# Reading an antibody interface on a ferredoxin-type domain

An arginine sits on a helix of this small target, a 4Fe-4S ferredoxin-type domain-containing protein from the Terrabacteria group. Around it lie leucine, isoleucine and phenylalanine side chains, bordered by cysteine-rich loops. The binder is an antibody Fv, with heavy and light chains each numbered sequentially. Every structure and binding effect described here is predicted by computation, not measured.

Target sequence: MAEPENNAKYDIEVNRKFCKNCRICIQFCPTGVYTEDDLGGPIIKFPEKCNNCRLCVIRCPEFAIKVEPKK

Starting design: VH: EVQLVESGGGLVQPGGSLRLSCAASGFISDEDLMHWVRQAPGKGLEWVGLILLLTGVTIYDPKFQDRATISADNSKNTAYLQMNSLRAEDTAVYYCAREGLDRQFYWGQGTLVTVSS VL: DIQMTQSPSSLSASVGDRVTITCRASRDIFEFLNWYQQKPGKAPKVLIYYADRLQEGVPSRFSGSGSGTDYTLTISSLQPEDFATYYCLQDYSTHFTFGQGTKVEIK

Structure prediction before any mutation:
């Protein structure tokens, strides 16, 4: 069901097996890429807003998030 | 081993500004977060804000956001804190601290700012 | 804003005693809790990060535990060099907050 992200510059992956639903990535994203699901986990709702600032990658205690240039 | 040295403290008049430097020696990853924390005499620690060296993104405690600016010059391995509109309650030792990917904090020794007529 | 309530505010203990210091957060902080030691006139030093992970070079008599809103720093056998003030810090929210400190005095 994911919509195409044609104007996104970055691919964002969340490893749901590692994610502990702590909300840190949602709180620390300065451009508002994520919204919160019912369990406190991230929904990648606005991937076009990602500027690869690295805060979510660095702050995630489980290292569950990868952000790489789109190709 | 990384060492952090704060400078730029001293006596400032009310309404004035401070500009502090935090110079890092040794290896520093651009994925490190640099924090500013202050401690008023006889009081506890108070977080001011951070900068991610890699991207320059900053986050501030809301009470400082309208008068504090954190910046960095990666070519000099130096982070900066500027605060305007100083008041007596801004008198404190100001520390910088480095947070690596292991999320461990390493602190400088601090620089004292005194706001007094 | 997440408030951190640290207790006790001070304590006295003898060398060899087991010492326990607690922090309570005003809401769940998901183990984003650090412990620092600060001696008079010195910068703080990290002891414990992410609630229970011991910083490299810190003696194993220090340990951290807790989850949710309640966190504990334990010193299993107090040594003379452990005379200091101890602070917890939550680094979960975007405005980090410290506990008010616990001063440990050796009898």
């Amino acid at each position: 069901m994911a919509e195409p992200e044609n104007n996104a510059k970055y691919d964002i992956e969340v490893n749901r097996k590692f994610c502990k639903n702590c909300r840190i990535c949602i709180q620390f994203c300065p451009t508002g890429v994520y919204t919160e699901d019912d369990l406190g986990g991230p929904i990648i709702k606005f991937p076009e807003k990602c500027n690869n600032c690295r805060l979510c990658v660095i702050r995630c205690p489980e290292f569950a998030i990868k952000v790489e240039p789109k190709k | 081993e990384v060492q952090l040295v704060e400078s730029g403290g001293g006596l400032v008049q009310p309404g004035g500004s401070l500009r502090l430097s935090c110079a890092a020696s040794g290896f520093i990853s651009d994925e490190d977060l640099m924090h500013w924390v202050r401690q008023a005499p006889g009081k506890g620690l108070e977080w001011v804000g951070l900068i991610l060296l890699l991207t320059g993104v900053t986050i501030y405690d809301p009470k400082f956001q309208d008068r504090a600016t954190i910046s960095a010059d990666n070519s000099k391995n130096t982070a900066y804190l500027q605060m305007n509109s100083l008041r007596a309650e801004d008198t404190a030792v100001y520390y910088c601290a480095r947070e690596g990917l292991d999320r461990q904090f390493y602190w400088g020794q601090g620089t004292l700012v005194t706001v007094s007529s | 804003d997440i408030q951190m309530t640290q207790s006790p505010s001070s304590l006295s203990a003898s060398v060899g005693d087991r010492v326990t210091i607690t922090c309570r957060a005003s809401r769940d902080i998901f183990e984003f809790l650090n412990w620092y030691q600060q001696k008079p006139g010195k910068a703080p030093k990290v002891l414990i990060y992410y609630a229970d992970r011991l910083q490299e070079g810190v003696p194993s008599r220090f340990s951290g535990s807790g989850s949710g809103t309640d966190y504990t720093l334990t010193i299993s056998s107090l040594q003379p060099e452990d005379f200091a003030t101890y602070y917890c810090l939550q680094d979960y929210s975007t405005h980090f907050t410290f506990g008010q400190g616990t001063k440990v005095e050796i009898k």

At the start, heavy CDR-H2 covers target C53, R54, L55 and I58, while light CDR-L1 and CDR-L3 cover target C22, R23, I24, Q27 and F28. Heavy E99 and light D91 both form salt bridges with that helical arginine, target R59. Each variant is built on the incumbent, the best design so far, and compared with it.

## 1. Heavy E31Y

Heavy E31Y is predicted to be tolerated, with no clear change in binding. This CDR-H1 position rests against target I58 as either glutamate or tyrosine, so the ring finds no new partner, and heavy L52 loses touch with target L55. The contact apparently does not depend on charge. The incumbent keeps E31.

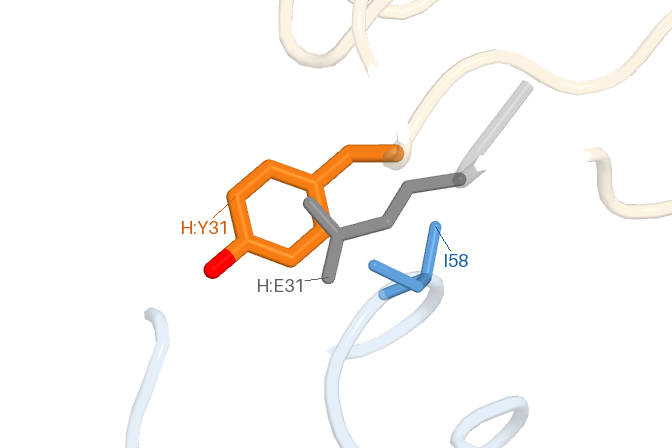
Heavy E31Y beside target I58, with the old side chain in gray, the new one in orange and target residues in blue. These views use one predicted model apiece and draw its polar contacts as dashes; the text goes by what most predictions agree on, which may be fewer bonds.

## 2. Heavy E99Y

Heavy E99Y is predicted to diminish binding. In CDR-H3, glutamate forms a salt bridge with target R59. Tyrosine hydrogen-bonds to the arginine and lies against it, while heavy V57 loses target L55. A neutral hydrogen bond seems a poor substitute for opposite charges here, and E99 stays.

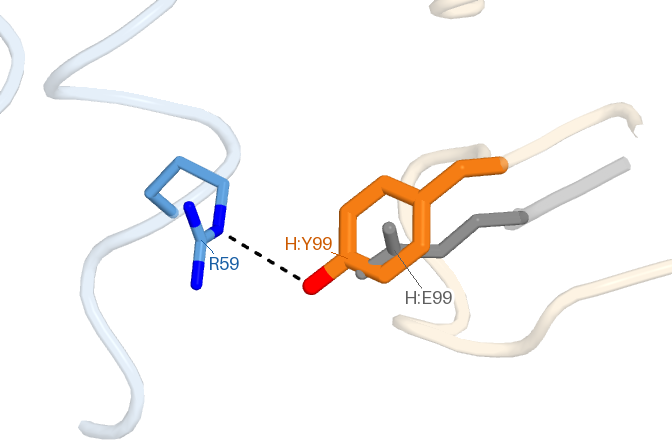
Heavy E99Y with target R59.

## 3. Light F32L

The light F32L variant scores below the incumbent. The CDR-L1 phenylalanine spans target C22, I24 and P61, whereas leucine reaches only I24. Both side chains are nonpolar, so the likely loss is the breadth of the ring. F32 is retained.

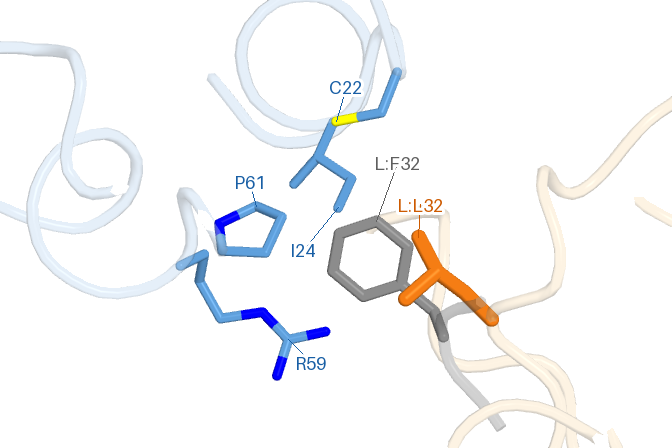
Light F32L among target C22, I24, R59 and P61.

## 4. Heavy L52E

Heavy L52E is expected to hurt binding. This CDR-H2 leucine nestles against target R54, L55 and I58, but glutamate touches only target C53. Heavy T55 also loses its hydrogen bond to the C53 backbone, and heavy V57 loses target L55.

New contacts, from heavy L33 to target L55 and from light D91 to target R59, do not make up the difference. Although R54 is close, no salt bridge forms, which suggests that this spot is essentially nonpolar. L52 remains.

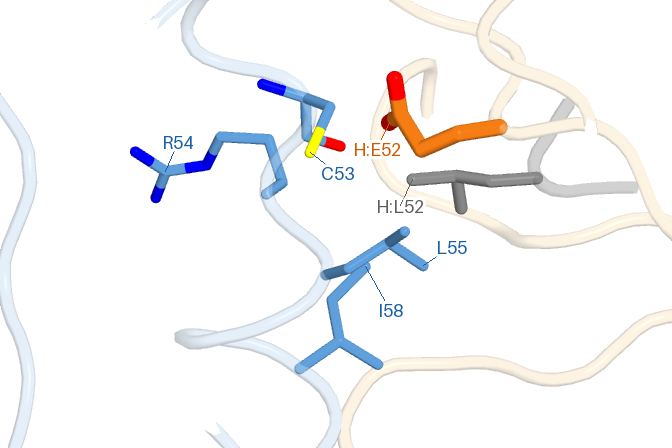
Heavy L52E with target C53, R54, L55 and I58.

## 5. Heavy L52D

Heavy L52D is predicted to be severely damaging. The complex cannot be modelled with confidence, so there are no new contacts to interpret. Aspartate is shorter than glutamate and would plausibly hold its charge near target L55 and I58 while offering little nonpolar surface. The mutation is dropped.

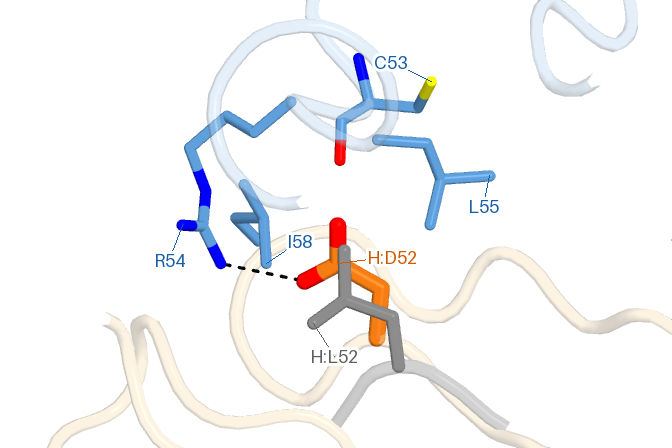
Heavy L52D near target C53, R54, L55 and I58.

## 6. Light Y92D

With light Y92D, the design scores far below the incumbent. The CDR-L3 tyrosine lies against target I24 and Q27 and hydrogen-bonds to the backbone of target C22, while its own backbone bonds to Q27. Aspartate yields no reliable pose. Replacing a broad ring with a small charged group probably removes needed packing, and Y92 is kept.

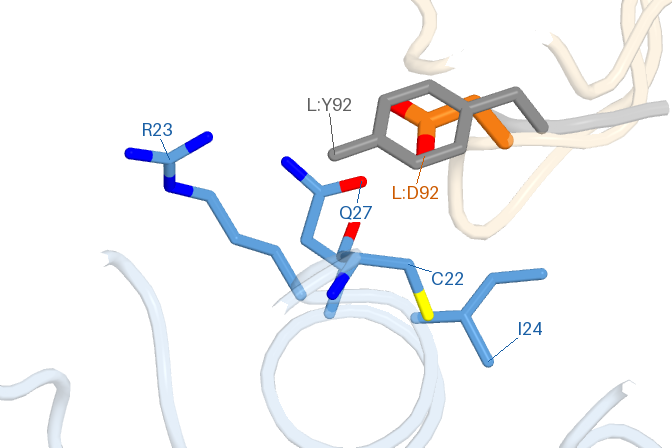
Light Y92D near target C22, R23, I24 and Q27.

## 7. Heavy L52F

The heavy L52F variant is expected to be a weaker binder. Phenylalanine keeps leucine's contacts with target R54, L55 and I58 and adds target C53, so the contacts alone do not explain the result. A rigid ring may simply fit less comfortably than a branched chain. The incumbent is unchanged.

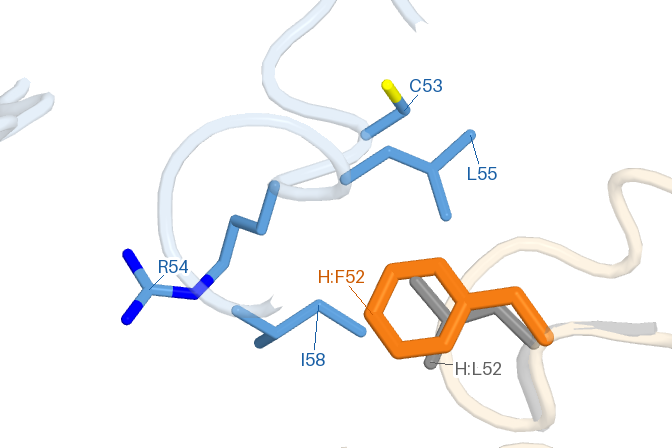
Heavy L52F with target C53, R54, L55 and I58.

## 8. Light F96D

Light F96D is predicted to diminish binding sharply. The CDR-L3 phenylalanine meets target F28, pairing aromatic with aromatic, and with aspartate the binder has no dependable placement. A carboxylate is costly to strip of water, and a phenyl ring would offer little in return. F96 stays.

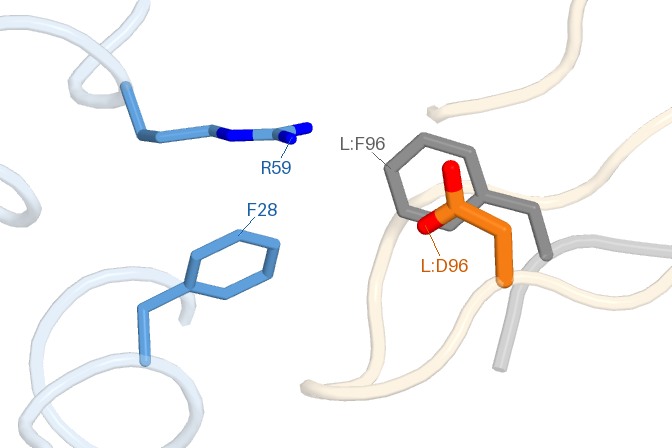
Light F96D near target F28 and R59.

## 9. Light T94M

Light T94M is predicted to boost binding. Threonine at this CDR-L3 position touches only target F28, while methionine keeps that contact and extends to target P30. A longer, flexible, nonpolar chain seems well suited to the surface where the helix gives way to a loop.

The surroundings shift too. Heavy L33 gains target R59, while contacts lapse between heavy I59 and target F28, light F30 and target C22, and light Y50 and target P61. The variant becomes the incumbent, and M94 is carried forward.

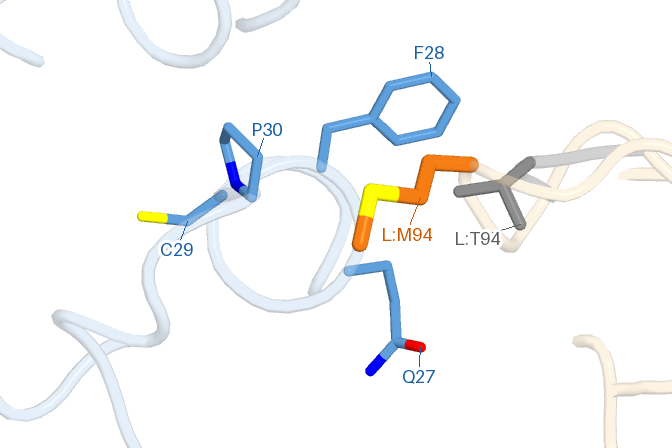
Light T94M with target Q27, F28, C29 and P30.

## 10. Heavy L52P

Heavy L52P scores below the new incumbent. Proline keeps target L55 but gives up target R54 and I58. Heavy L33 moves from target R59 to L55 and I58, heavy I59 gains target P30, and heavy V57 loses L55. Proline is nonpolar, but it probably lacks leucine's reach and may also constrain the CDR-H2 backbone. It is not adopted.

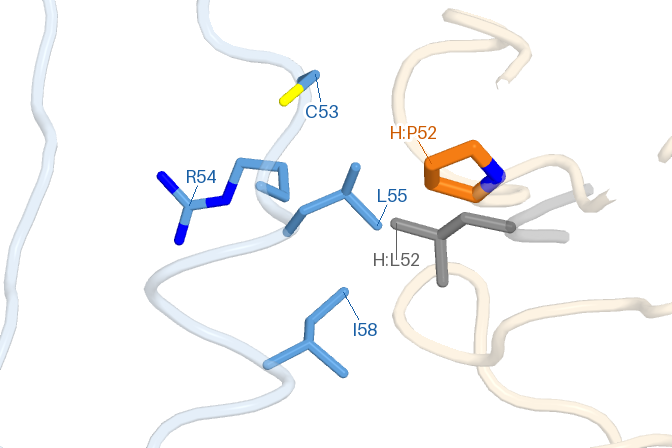
Heavy L52P with target C53, R54, L55 and I58.

## 11. Heavy L52D

Heavy L52D, now made alongside light M94, is expected to hurt binding badly. Once again, no trustworthy pose emerges. Acidic, aromatic and proline replacements have all fallen short, which suggests that target R54, L55 and I58 favor both the shape and the nonpolar character of leucine. L52 is kept.

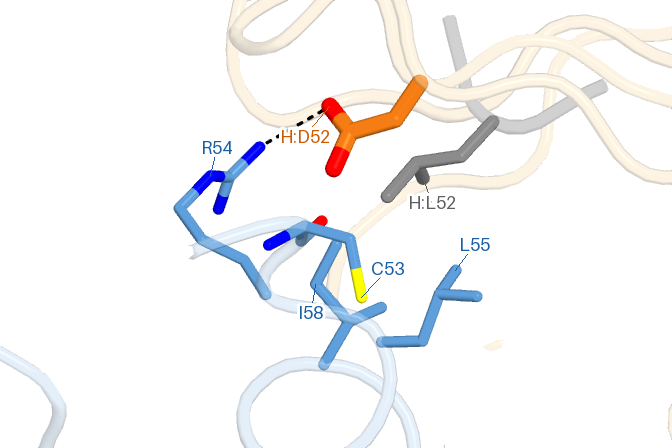
Heavy L52D, in the light M94 background, near target C53, R54, L55 and I58.

## 12. Heavy L54Y

Heavy L54Y is predicted to be damaging. Leucine and tyrosine both lean on target R54 from CDR-H2, but with tyrosine the neighboring heavy T55 loses the contact it has with that arginine in the incumbent. The ring may disturb the local fit without adding anything useful. L54 remains.

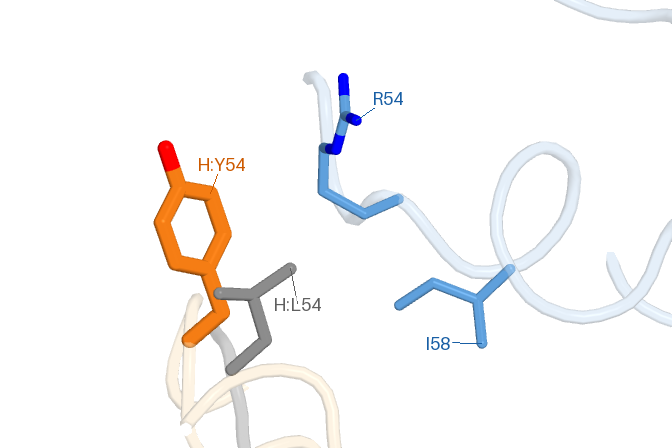
Heavy L54Y with target R54 and I58.

## 13. Light Y92F

Light Y92F is expected to help binding. In the incumbent, this tyrosine lies against target R23 and Q27 and no longer makes the hydrogen bonds seen at the start. Phenylalanine has the same partners, so the contacts do not reveal the source of the gain.

One possibility is that an unpaired hydroxyl costs something to withdraw from water. Together with light Y92D, the result points to the ring as the useful part. F92 joins M94 in the incumbent.

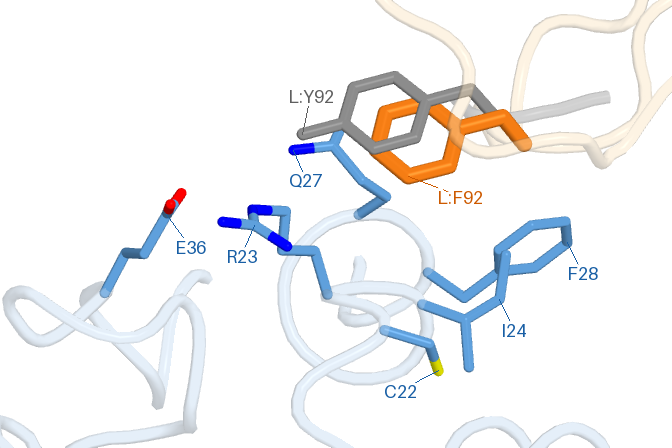
Light Y92F among target C22, R23, I24, Q27, F28 and E36.

## 14. Heavy V57L

The heavy V57L variant is expected to be a much weaker binder. Leucine keeps this CDR-H2 position's contacts with target C53 and L55 and adds target P30. However, heavy L52 and T55 both lose target R54, and T55 loses its hydrogen bond to the target C53 backbone. The longer side chain probably props the loop away from the surface, so V57 stays.

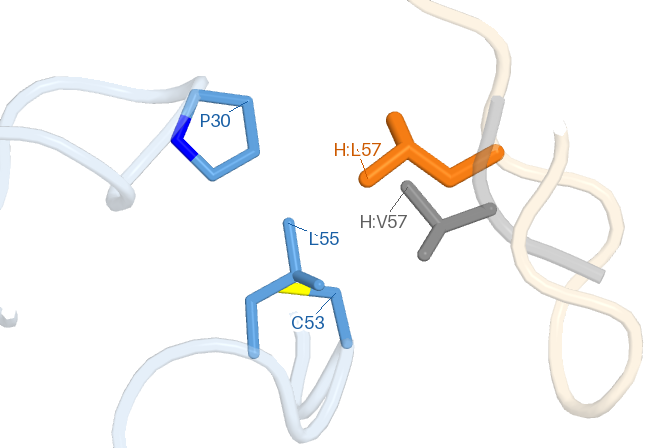
Heavy V57L with target P30, C53 and L55.

## 15. Heavy R103Y

Heavy R103Y is predicted to diminish binding. In the incumbent, this CDR-H3 arginine lies against target R59, bringing like charges close together. Tyrosine removes that pairing, stays in contact and hydrogen-bonds to the R59 backbone. This looks attractive, and the contacts do not account for the decline. R103 is retained.

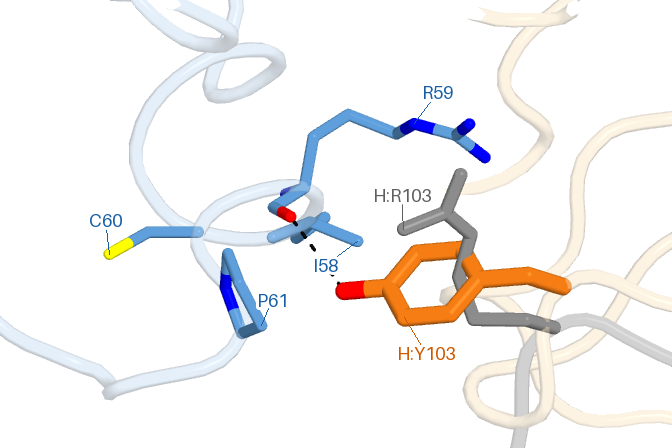
Heavy R103Y with target I58, R59, C60 and P61.

## 16. Heavy R103V

Heavy R103V scores far below the incumbent. Valine also removes the positive charge, but it only grazes target R59. Since tyrosine fares less poorly, reaching R59 may matter more than relieving the repulsion. The heavy-chain arginine could also help support its own loop, though that is conjecture. R103 stays.

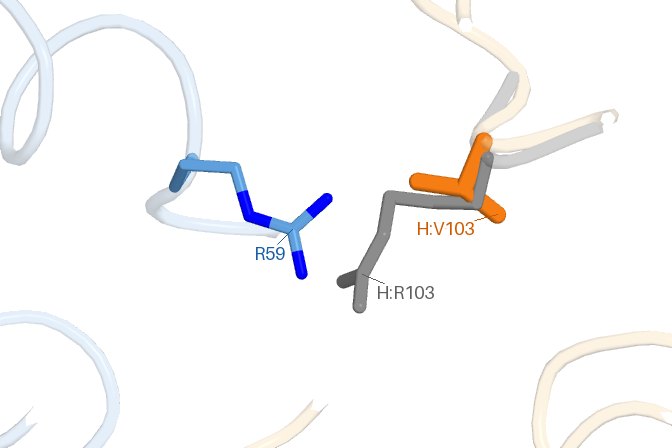
Heavy R103V with target R59.

## 17. Light D91I

Light D91I is predicted to be advantageous. The CDR-L3 aspartate forms a salt bridge with target R59, whereas isoleucine merely brushes target I24, F28 and R59. Such faint contacts do not explain the gain on their own.

Heavy E99 still pairs with R59, so another carboxylate near these nonpolar residues may cost more in lost hydration than its salt bridge returns. I91 is carried forward.

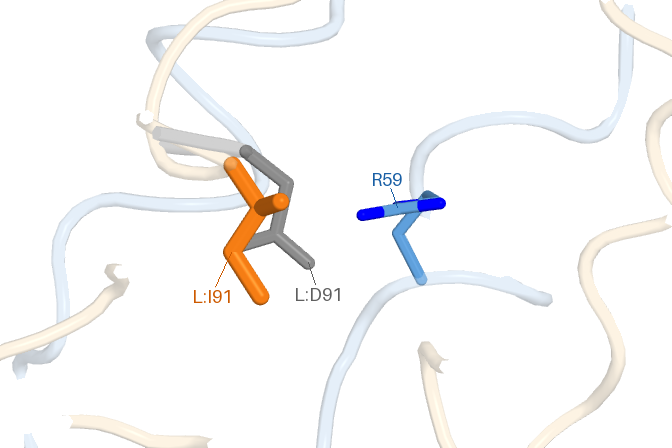
Light D91I with target R59.

## The resulting design

The best design combines light D91I/Y92F/T94M, all in CDR-L3, with the original heavy chain. It scores far above the starting design, and its interface is modelled with confidence.

Final design: VH: EVQLVESGGGLVQPGGSLRLSCAASGFISDEDLMHWVRQAPGKGLEWVGLILLLTGVTIYDPKFQDRATISADNSKNTAYLQMNSLRAEDTAVYYCAREGLDRQFYWGQGTLVTVSS VL: DIQMTQSPSSLSASVGDRVTITCRASRDIFEFLNWYQQKPGKAPKVLIYYADRLQEGVPSRFSGSGSGTDYTLTISSLQPEDFATYYCLQIFSMHFTFGQGTKVEIK

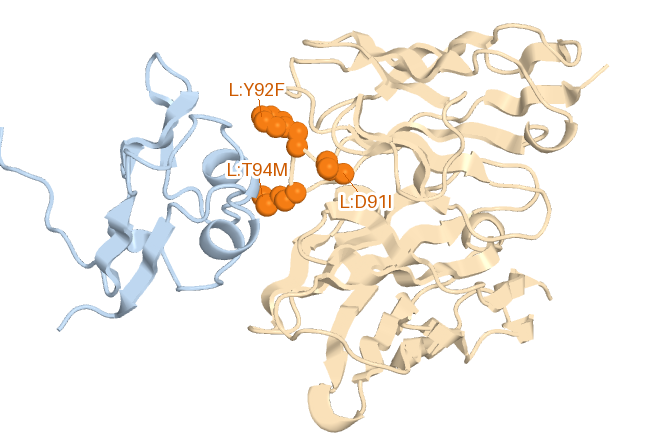
The final complex, with the target in pale blue, the binder in pale orange and the side chains that differ from the start as orange spheres.

## What this target wants from a binder

The predictions favor a largely nonpolar interface with a well-placed acid. At target R59, they prefer heavy E99 for the salt bridge, heavy R103 despite its like charge, and isoleucine over aspartate at light 91.

Across target C53, R54, L55 and I58, they favor aliphatic side chains of the original size: leucine at heavy 52 and 54 and valine at heavy 57, with heavy T55 bonded to the C53 backbone. Heavy 31 is more permissive, accepting glutamate or tyrosine.

On the light chain, they favor phenylalanine at 32 against target C22 and I24, at 92 against target R23 and Q27, and at 96 against target F28. Methionine at light 94 supplies the reach to cover target F28, C29 and P30.

They argue against acids at heavy 52 or light 92 and 96, proline at heavy 52, smaller side chains at light 32 or heavy 103, and extra bulk at heavy 52, 54 or 57, even when that bulk adds a contact.